# Shaping a nanobody against a DUF3768 protein

A tyrosine, preceded by two glutamates, ends the chain of our target, a DUF3768 domain-containing protein from Hyphomicrobiales. This acidic tail forms the binding site together with a short helix and neighboring strands.

Target sequence: MVLSQSSDHQRKIAILNDAFRSTFLCGSVCVTAGVHLLGNGFVKAALLAVRDFDRFEDANDPYDEHDFGSLVVLERKLFWKIDYYDPSMTHGSEDPANGEITRRVLTVMLAEEY

Starting nanobody: QVQLQESGGGLVQPGGSLRLSCAASGSTISGRNVGWYRQAPGKQREPVAISLRDGSTIYAEPVKGRFTISRDNAQNKVYLQMNSLKPEDTAVYYCWLRLGHIGDQSWGQGTQVTVSS

Modelled complex:
Amino acid sequence: MVLSQSSDHQRKIAILNDAFRSTFLCGSVCVTAGVHLLGNGFVKAALLAVRDFDRFEDANDPYDEHDFGSLVVLERKLFWKIDYYDPSMTHGSEDPANGEITRRVLTVMLAEEY
Amino acid sequence: QVQLQESGGGLVQPGGSLRLSCAASGSTISGRNVGWYRQAPGKQREPVAISLRDGSTIYAEPVKGRFTISRDNAQNKVYLQMNSLKPEDTAVYYCWLRLGHIGDQSWGQGTQVTVSS
């Protein structure tokens, strides 16, 4: 049984998210305080692992948007998440499938910070 | 409206101690991540210590063993005990509180810590 059904709109969002996550282009990438505190080597390892992430499953990606993931880097559990903002960065995007009106922010955080 | 007010900064000699305090109003710190950042002259603001809502703490490597973060959820306060201070600890220290989703956070005005002989 399918827990969710993909749509063309959700598929467009996933394509944009995958392109951003795997390249770090056309959006902003940041790390939380906890990730930063573990040092520059950890930050680099975490960002590389997020770029290579491909383990989307129904339990962690029920809408098939590819906007969230969980992984382990150097024995620390992390989450990453893409959020969608309007161009002024004050409200959520009116349509995340439209890159012209959407500013994407990818954040990497420790599971304990969630 | 959330407000954070730091106190306890000042001038101290190397090897000395200071205790920073942060009083929060407009929101409870209970159940939230709180912490301290600092910004040295010419550098970006960076985290120093955080106290997570699950009770665990994380410290920047240069301050481990010298600084201790603590909180008093009942009085809505966060503290940073700074021992064995070094000149490189000179910075403006900011209290920080996470309010909800990523990016939804509040900052204090900052308190100056100067470590100089």

All structures here are computer models, and every effect on binding is predicted from them rather than measured. Numbering runs sequentially along each chain, without an antibody scheme. Replacements are always in the binder, and each variant is built on and compared with the running best, initially the starting design.

## Around the acidic tail

Problem: In CDR2, L52 rests against target E112 and E113, while Y59 grazes target L37. What do L52→R and Y59→T do?

Solution: The variant ranks far worse, with no reliable pose. Arginine looks complementary to glutamates, but losing leucine's nonpolar packing may outweigh any attraction.

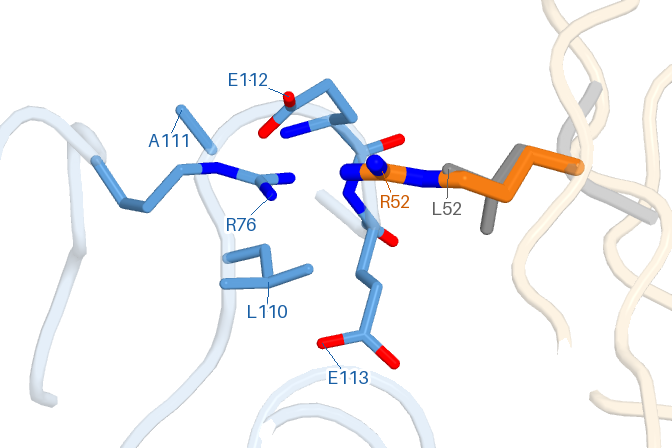
L52→R overlaid on the earlier pose near target R76, E112 and E113, with the old side chain gray, the new one orange and target residues blue. Each close-up shows one of several predicted models, with close polar atoms joined by dashes; the text counts only contacts that most of the models share.

Problem: D54 brushes target E112. In CDR3, R98 hydrogen-bonds to the target's E113 backbone, and I102 touches target T107 and M109. How do D54→H, R98→Y and I102→L fare?

Solution: The modelled interface deteriorates sharply. The nanobody cannot be placed confidently, so no contacts reveal the cause.

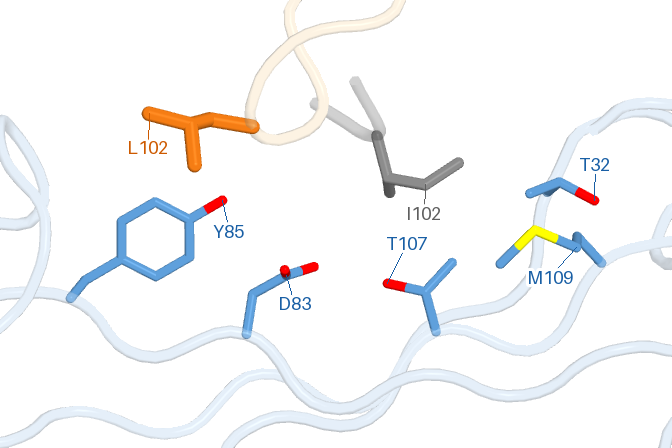
I102→L overlaid on the earlier pose beside target Y85, T107 and M109.

Problem: CDR2's I50 meets target helix residues A33 and L37, and L52 meets the tail glutamates. What follows from I50→F and L52→P?

Solution: This pair ranks much worse and yields no dependable pose. Phenylalanine may crowd the helix, or proline may distort CDR2.

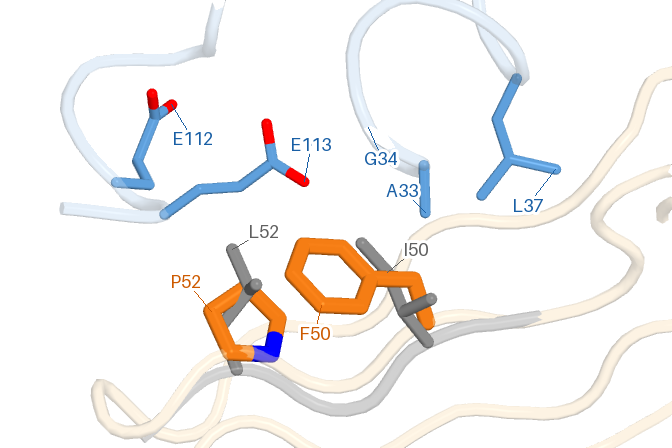
I50→F and L52→P overlaid on the earlier pose near target A33, L37, E112 and E113.

## The helix and the strand surface

Problem: CDR1's N33 hydrogen-bonds to the target's E113 backbone, CDR2's I58 touches target L37, and I102 lies on target T107 and M109. What about N33→V, I58→L and I102→P?

Solution: The modelled interface improves, making this the running best. V33 lies against target E113, L58 spans target G34, L37 and L38, and P102 keeps isoleucine's partners. Broader nonpolar coverage of the helix plausibly helps, though no replacement is tested alone.

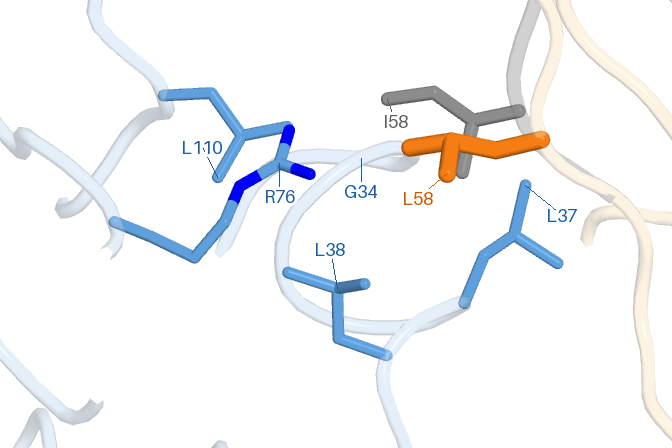
I58→L beside target G34, L37 and L38.

Problem: Neither H101 nor G103 in CDR3 touches the target consistently. What happens with H101→L and G103→F?

Solution: The variant ranks far better and becomes the running best. L101 reaches target M109, F103 nestles against target C30, M89 and V105, and P102 now meets target Y85 and V105. Covering this hydrophobic patch probably outweighs the loss of R98's hydrogen bond and of framework contacts with target A33.

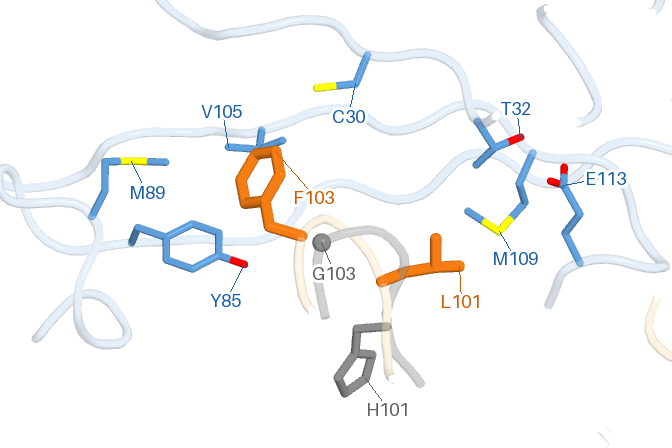
H101→L and G103→F among target C30, Y85, M89, V105 and M109.

## CDR2 and CDR3 across the site

Problem: CDR2's R53 lies along target E112, E113 and Y114, hydrogen-bonding to the tail's backbone. Y59 skims target L37, and P102 touches target Y85 and V105. How do R53→E, Y59→L and P102→K rank?

Solution: They rank worse, and the pose changes. E53 lands on target I15, near the like-charged D18, while K102 meets target D52 and D54. The altered charges may suit the original site poorly.

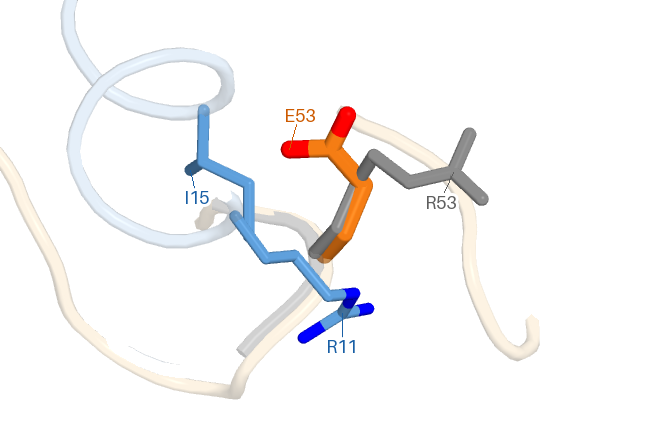
R53→E near target R11 and I15, with the old binder overlaid on the new pose.

Problem: L52 and R53 both lean on the tail glutamates, and R53 also bonds to target Y114. What comes of L52→W and R53→I?

Solution: A large deterioration follows, leaving no trustworthy pose. Tryptophan may be too bulky, and isoleucine lacks arginine's reach and hydrogen-bonding tip.

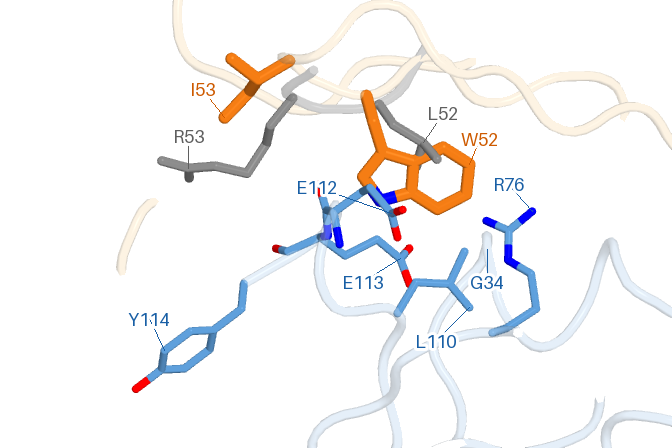
L52→W and R53→I overlaid on the earlier pose near target E112, E113 and Y114.

Problem: With L52 and R53 on the tail and F103 on target C30, M89 and V105, what do L52→M, R53→H and F103→I do?

Solution: The result ranks far worse. M52 and H53 largely preserve the tail contacts, but I103 touches only target Y85, and L101 and P102 lose their former partners. That suggests the damage lies mainly in CDR3.

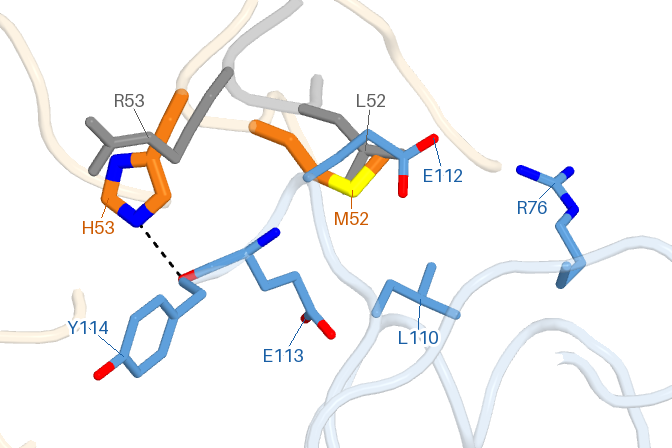
R53→H and L52→M beside target E112, E113 and Y114.

Problem: CDR2's S56 has no stable partner, whereas L101 touches target M109. What is the effect of S56→T and L101→G?

Solution: The modelled interface deteriorates greatly. Neither new residue holds a contact, and R53 loses part of its grip on the tail. Glycine removes the packing against methionine and probably loosens CDR3.

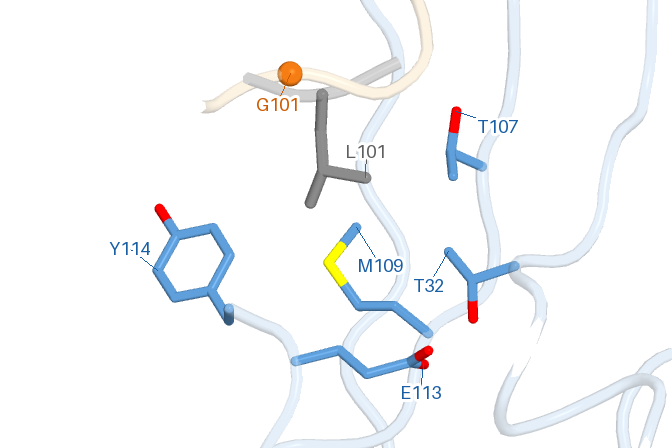
L101→G near target T32, T107 and M109.

Problem: L52 contacts target E112 and E113, and L58 covers target G34, L37 and L38. Where do L52→M and L58→V leave the ranking?

Solution: It is essentially unchanged, so the running best stays. M52 adds target L110, while V58 gives up target G34. Both positions seem to tolerate these modest nonpolar swaps, although opposing effects could cancel.

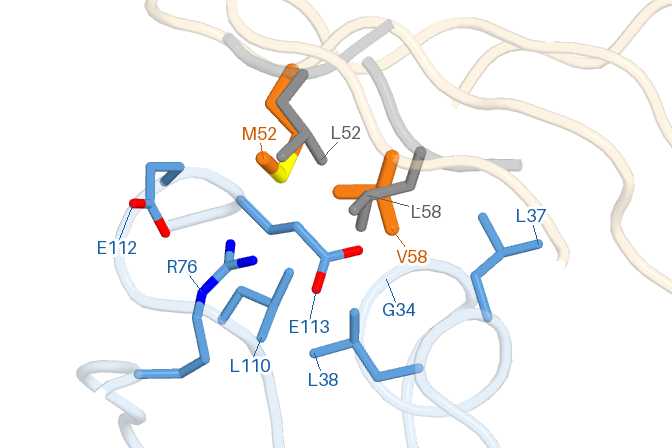
L58→V and L52→M beside target L37, L38, L110, E112 and E113.

Problem: V33 sits against target E113, and L58 against the helix. How does the design respond to V33→A and L58→Q?

Solution: It ranks far worse and finds no convincing pose. Alanine may be too short to reach the tail, and glutamine's polar amide probably suits the helix's leucines poorly.

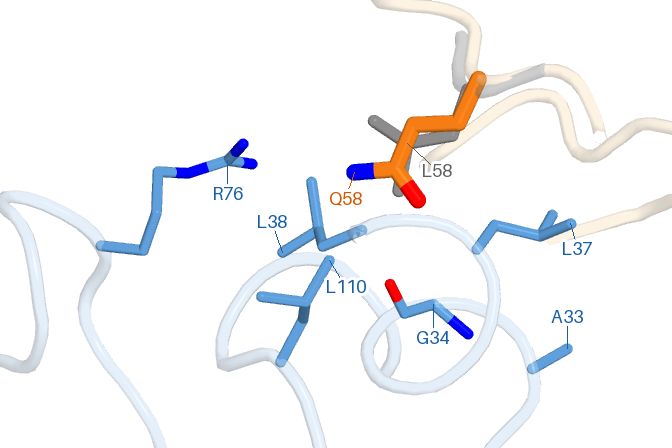
L58→Q near target G34, L37 and L38.

Problem: R53 runs along the tail, and F103 covers target C30, M89 and V105. What results from R53→G and F103→V?

Solution: The modelled interface deteriorates badly. Neither new residue keeps steady contact, and V33 and L52 slip off target E113. The smaller residues apparently cannot bridge to their surfaces.

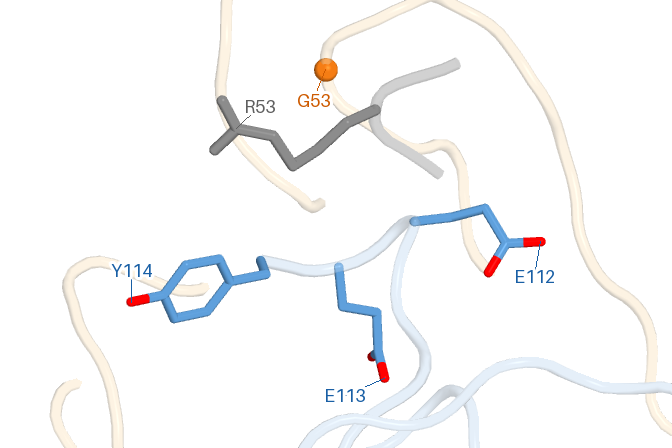
R53→G beside target E112, E113 and Y114.

Problem: L52 touches the tail, L58 the helix, and P102 target Y85 and V105. What do you expect from L52→F, L58→Q and P102→I?

Solution: The trio ranks much worse, without a reliable placement. Glutamine at 58 is again a suspect, but there are no contacts to separate the three effects.

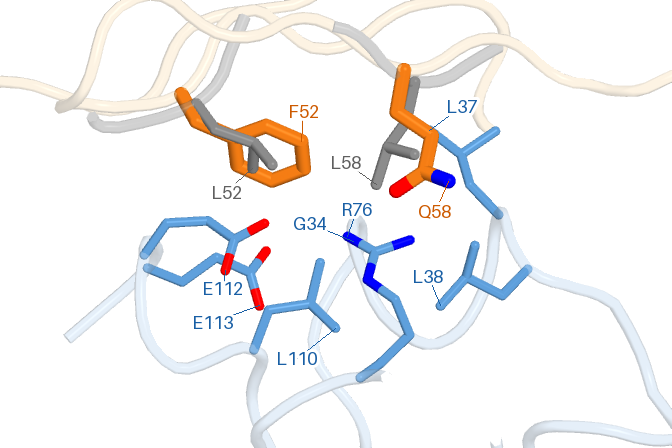
L58→Q and L52→F near target L37, L38, E112 and E113.

Problem: D54 sits against the like-charged target E112, while F103 meets target C30, M89 and V105. How do D54→E and F103→L perform?

Solution: They rank far worse. E54 still touches target E112, but L103 only grazes target Y85 and V105, and L52 and R53 shed some tail contacts. Leucine, though hydrophobic, may lack the ring's reach and flat face.

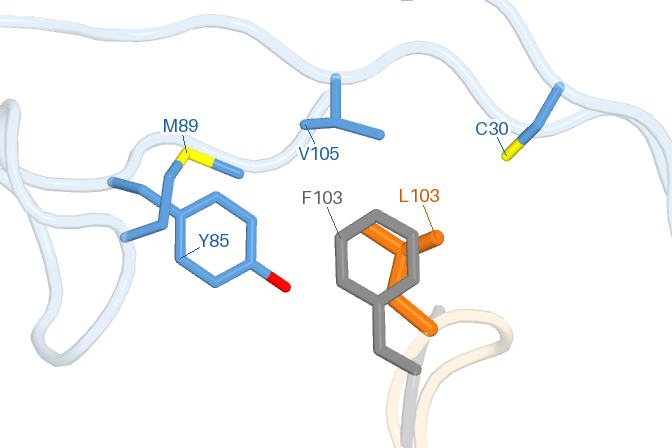
F103→L among target C30, Y85, M89 and V105.

Problem: R53 contacts target E112 through Y114, and P102 rests on target Y85 and V105. What changes with R53→K and P102→D?

Solution: The modelled interface deteriorates steeply. K53 keeps only the bond to the target's Y114 backbone. D102 forms a salt bridge with target K81 but approaches target D83, so repulsion and lost packing probably outweigh the new ion pair.

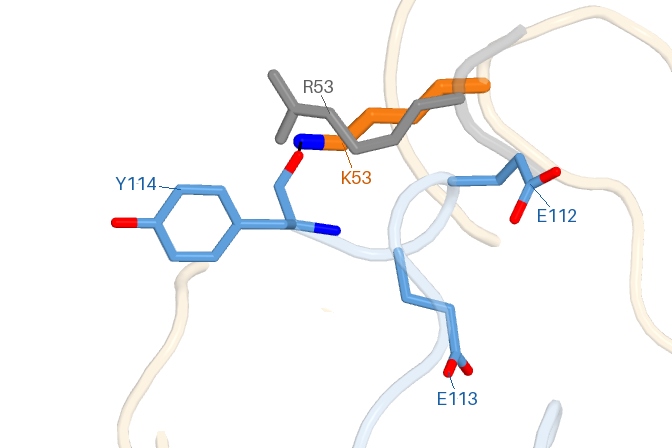
R53→K beside target E112, E113 and Y114.

Problem: W96, at the base of CDR3, touches target A33, and R53 bonds to the tail's backbone. Where do R53→Y and W96→F rank?

Solution: They come out far worse. Y53 touches only target E112, without the hydrogen bonds, and F96 scarcely reaches target A33. L101 also leaves target M109, so the cost is probably spread across the site.

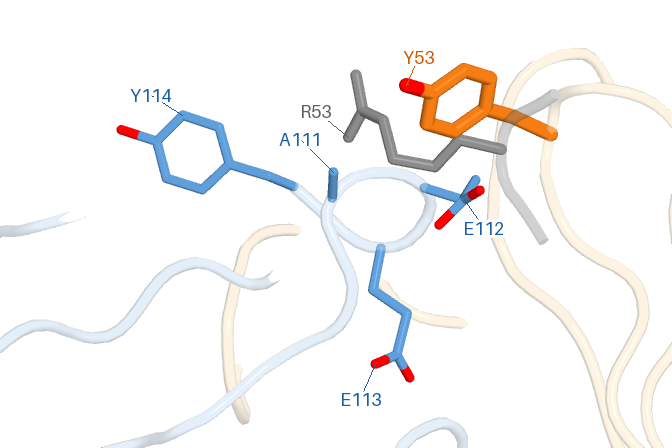
R53→Y near target E112, E113 and Y114.

## The nonpolar patches

Problem: P102 and F103 together cover target C30, Y85, M89 and V105. What happens under P102→L and F103→I?

Solution: The modelled interface deteriorates markedly. L102 meets only target V105, and I103 only target Y85. With target C30 and M89 uncovered, shape seems to matter beyond hydrophobicity.

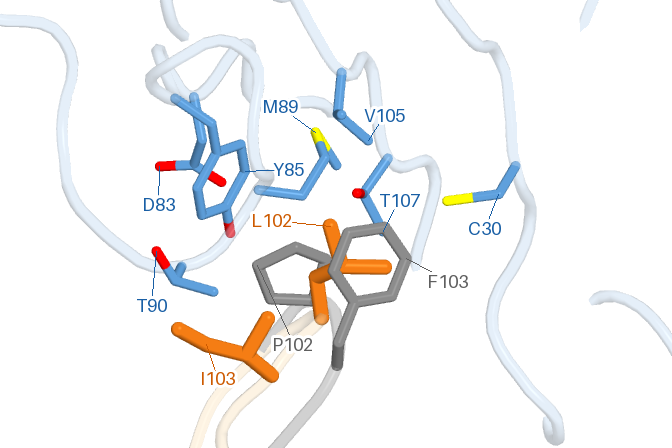
P102→L and F103→I among target C30, Y85, M89 and V105.

Problem: L52 lies on the tail glutamates, L101 on target M109, and P102 on target Y85 and V105. How do L52→A, L101→N and P102→V fare?

Solution: The variant ranks far worse, and its pose is uncertain. Losing two leucines removes nonpolar surface, and losing proline may let CDR3 flex.

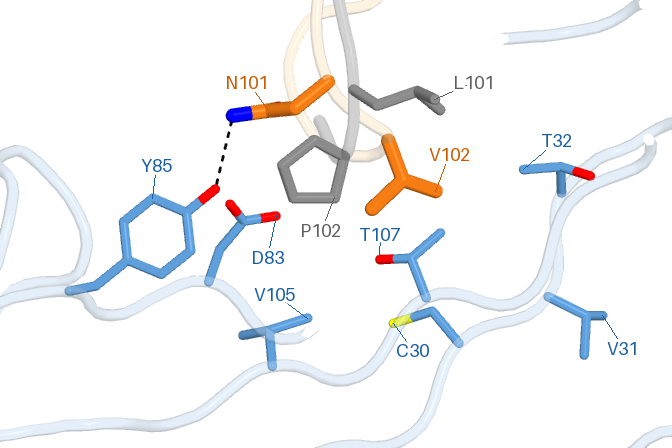
P102→V and L101→N near target T32, Y85, V105 and T107.

Problem: I50 touches target A33 and L37, and L58 touches target G34, L37 and L38. What do I50→T and L58→F bring?

Solution: The ranking is much worse, with no credible pose. Threonine may be too polar for this helix face, or phenylalanine too large.

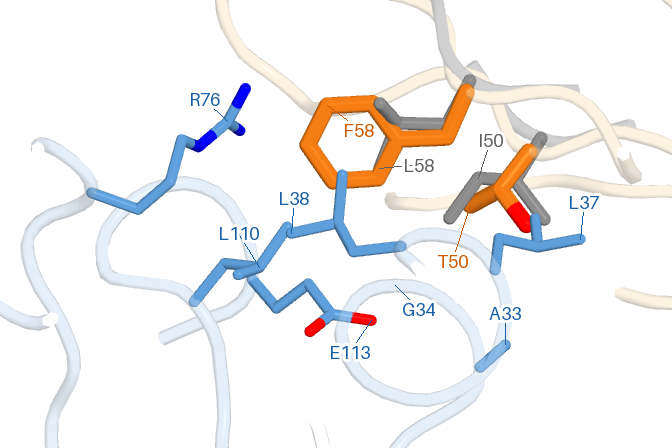
L58→F and I50→T overlaid on the earlier pose near target A33, G34, L37 and L38.

## The whole interface

The overall best carries N33→V, I58→L, H101→L, I102→P and G103→F. It ranks far better than the start, and its predicted interface is moderately confident.

Final sequence: QVQLQESGGGLVQPGGSLRLSCAASGSTISGRVVGWYRQAPGKQREPVAISLRDGSTLYAEPVKGRFTISRDNAQNKVYLQMNSLKPEDTAVYYCWLRLGLPFDQSWGQGTQVTVSS

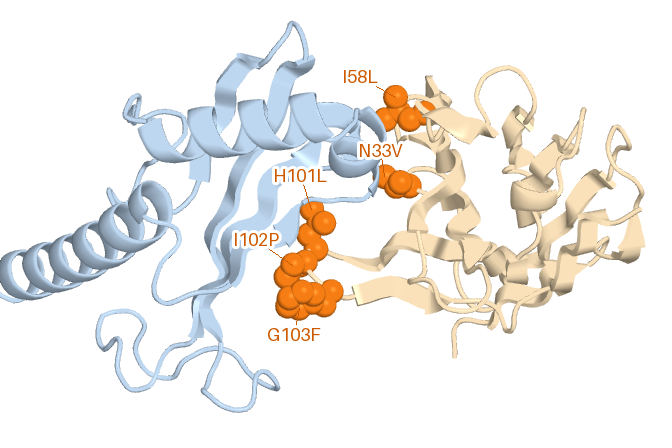
The final complex, with the target pale blue, the binder pale orange and side chains that differ from the start as orange spheres.

On the target's strand surface, the predictions favor a hydrophobic CDR3 with a particular shape: leucine at 101 against target M109, proline at 102 against target Y85 and V105, and phenylalanine at 103 reaching target C30, M89 and V105. Every variant with an aliphatic substitute at 103 ranks far worse.

At the tail, they favor arginine at binder position 53, which combines packing with hydrogen bonds to the target's backbone, supported by valine at 33 and leucine or methionine at 52. On the helix, they favor medium aliphatic side chains, isoleucine at 50 and leucine or valine at 58, alongside the binder's W96 and framework P47.

Because replacements always come in groups, these preferences are inferences. The predictions argue against aromatic bulk at binder positions 50, 52 and 58, polar groups facing the helix, charge at 102, and trimming the side chains at 53, 101 or 103.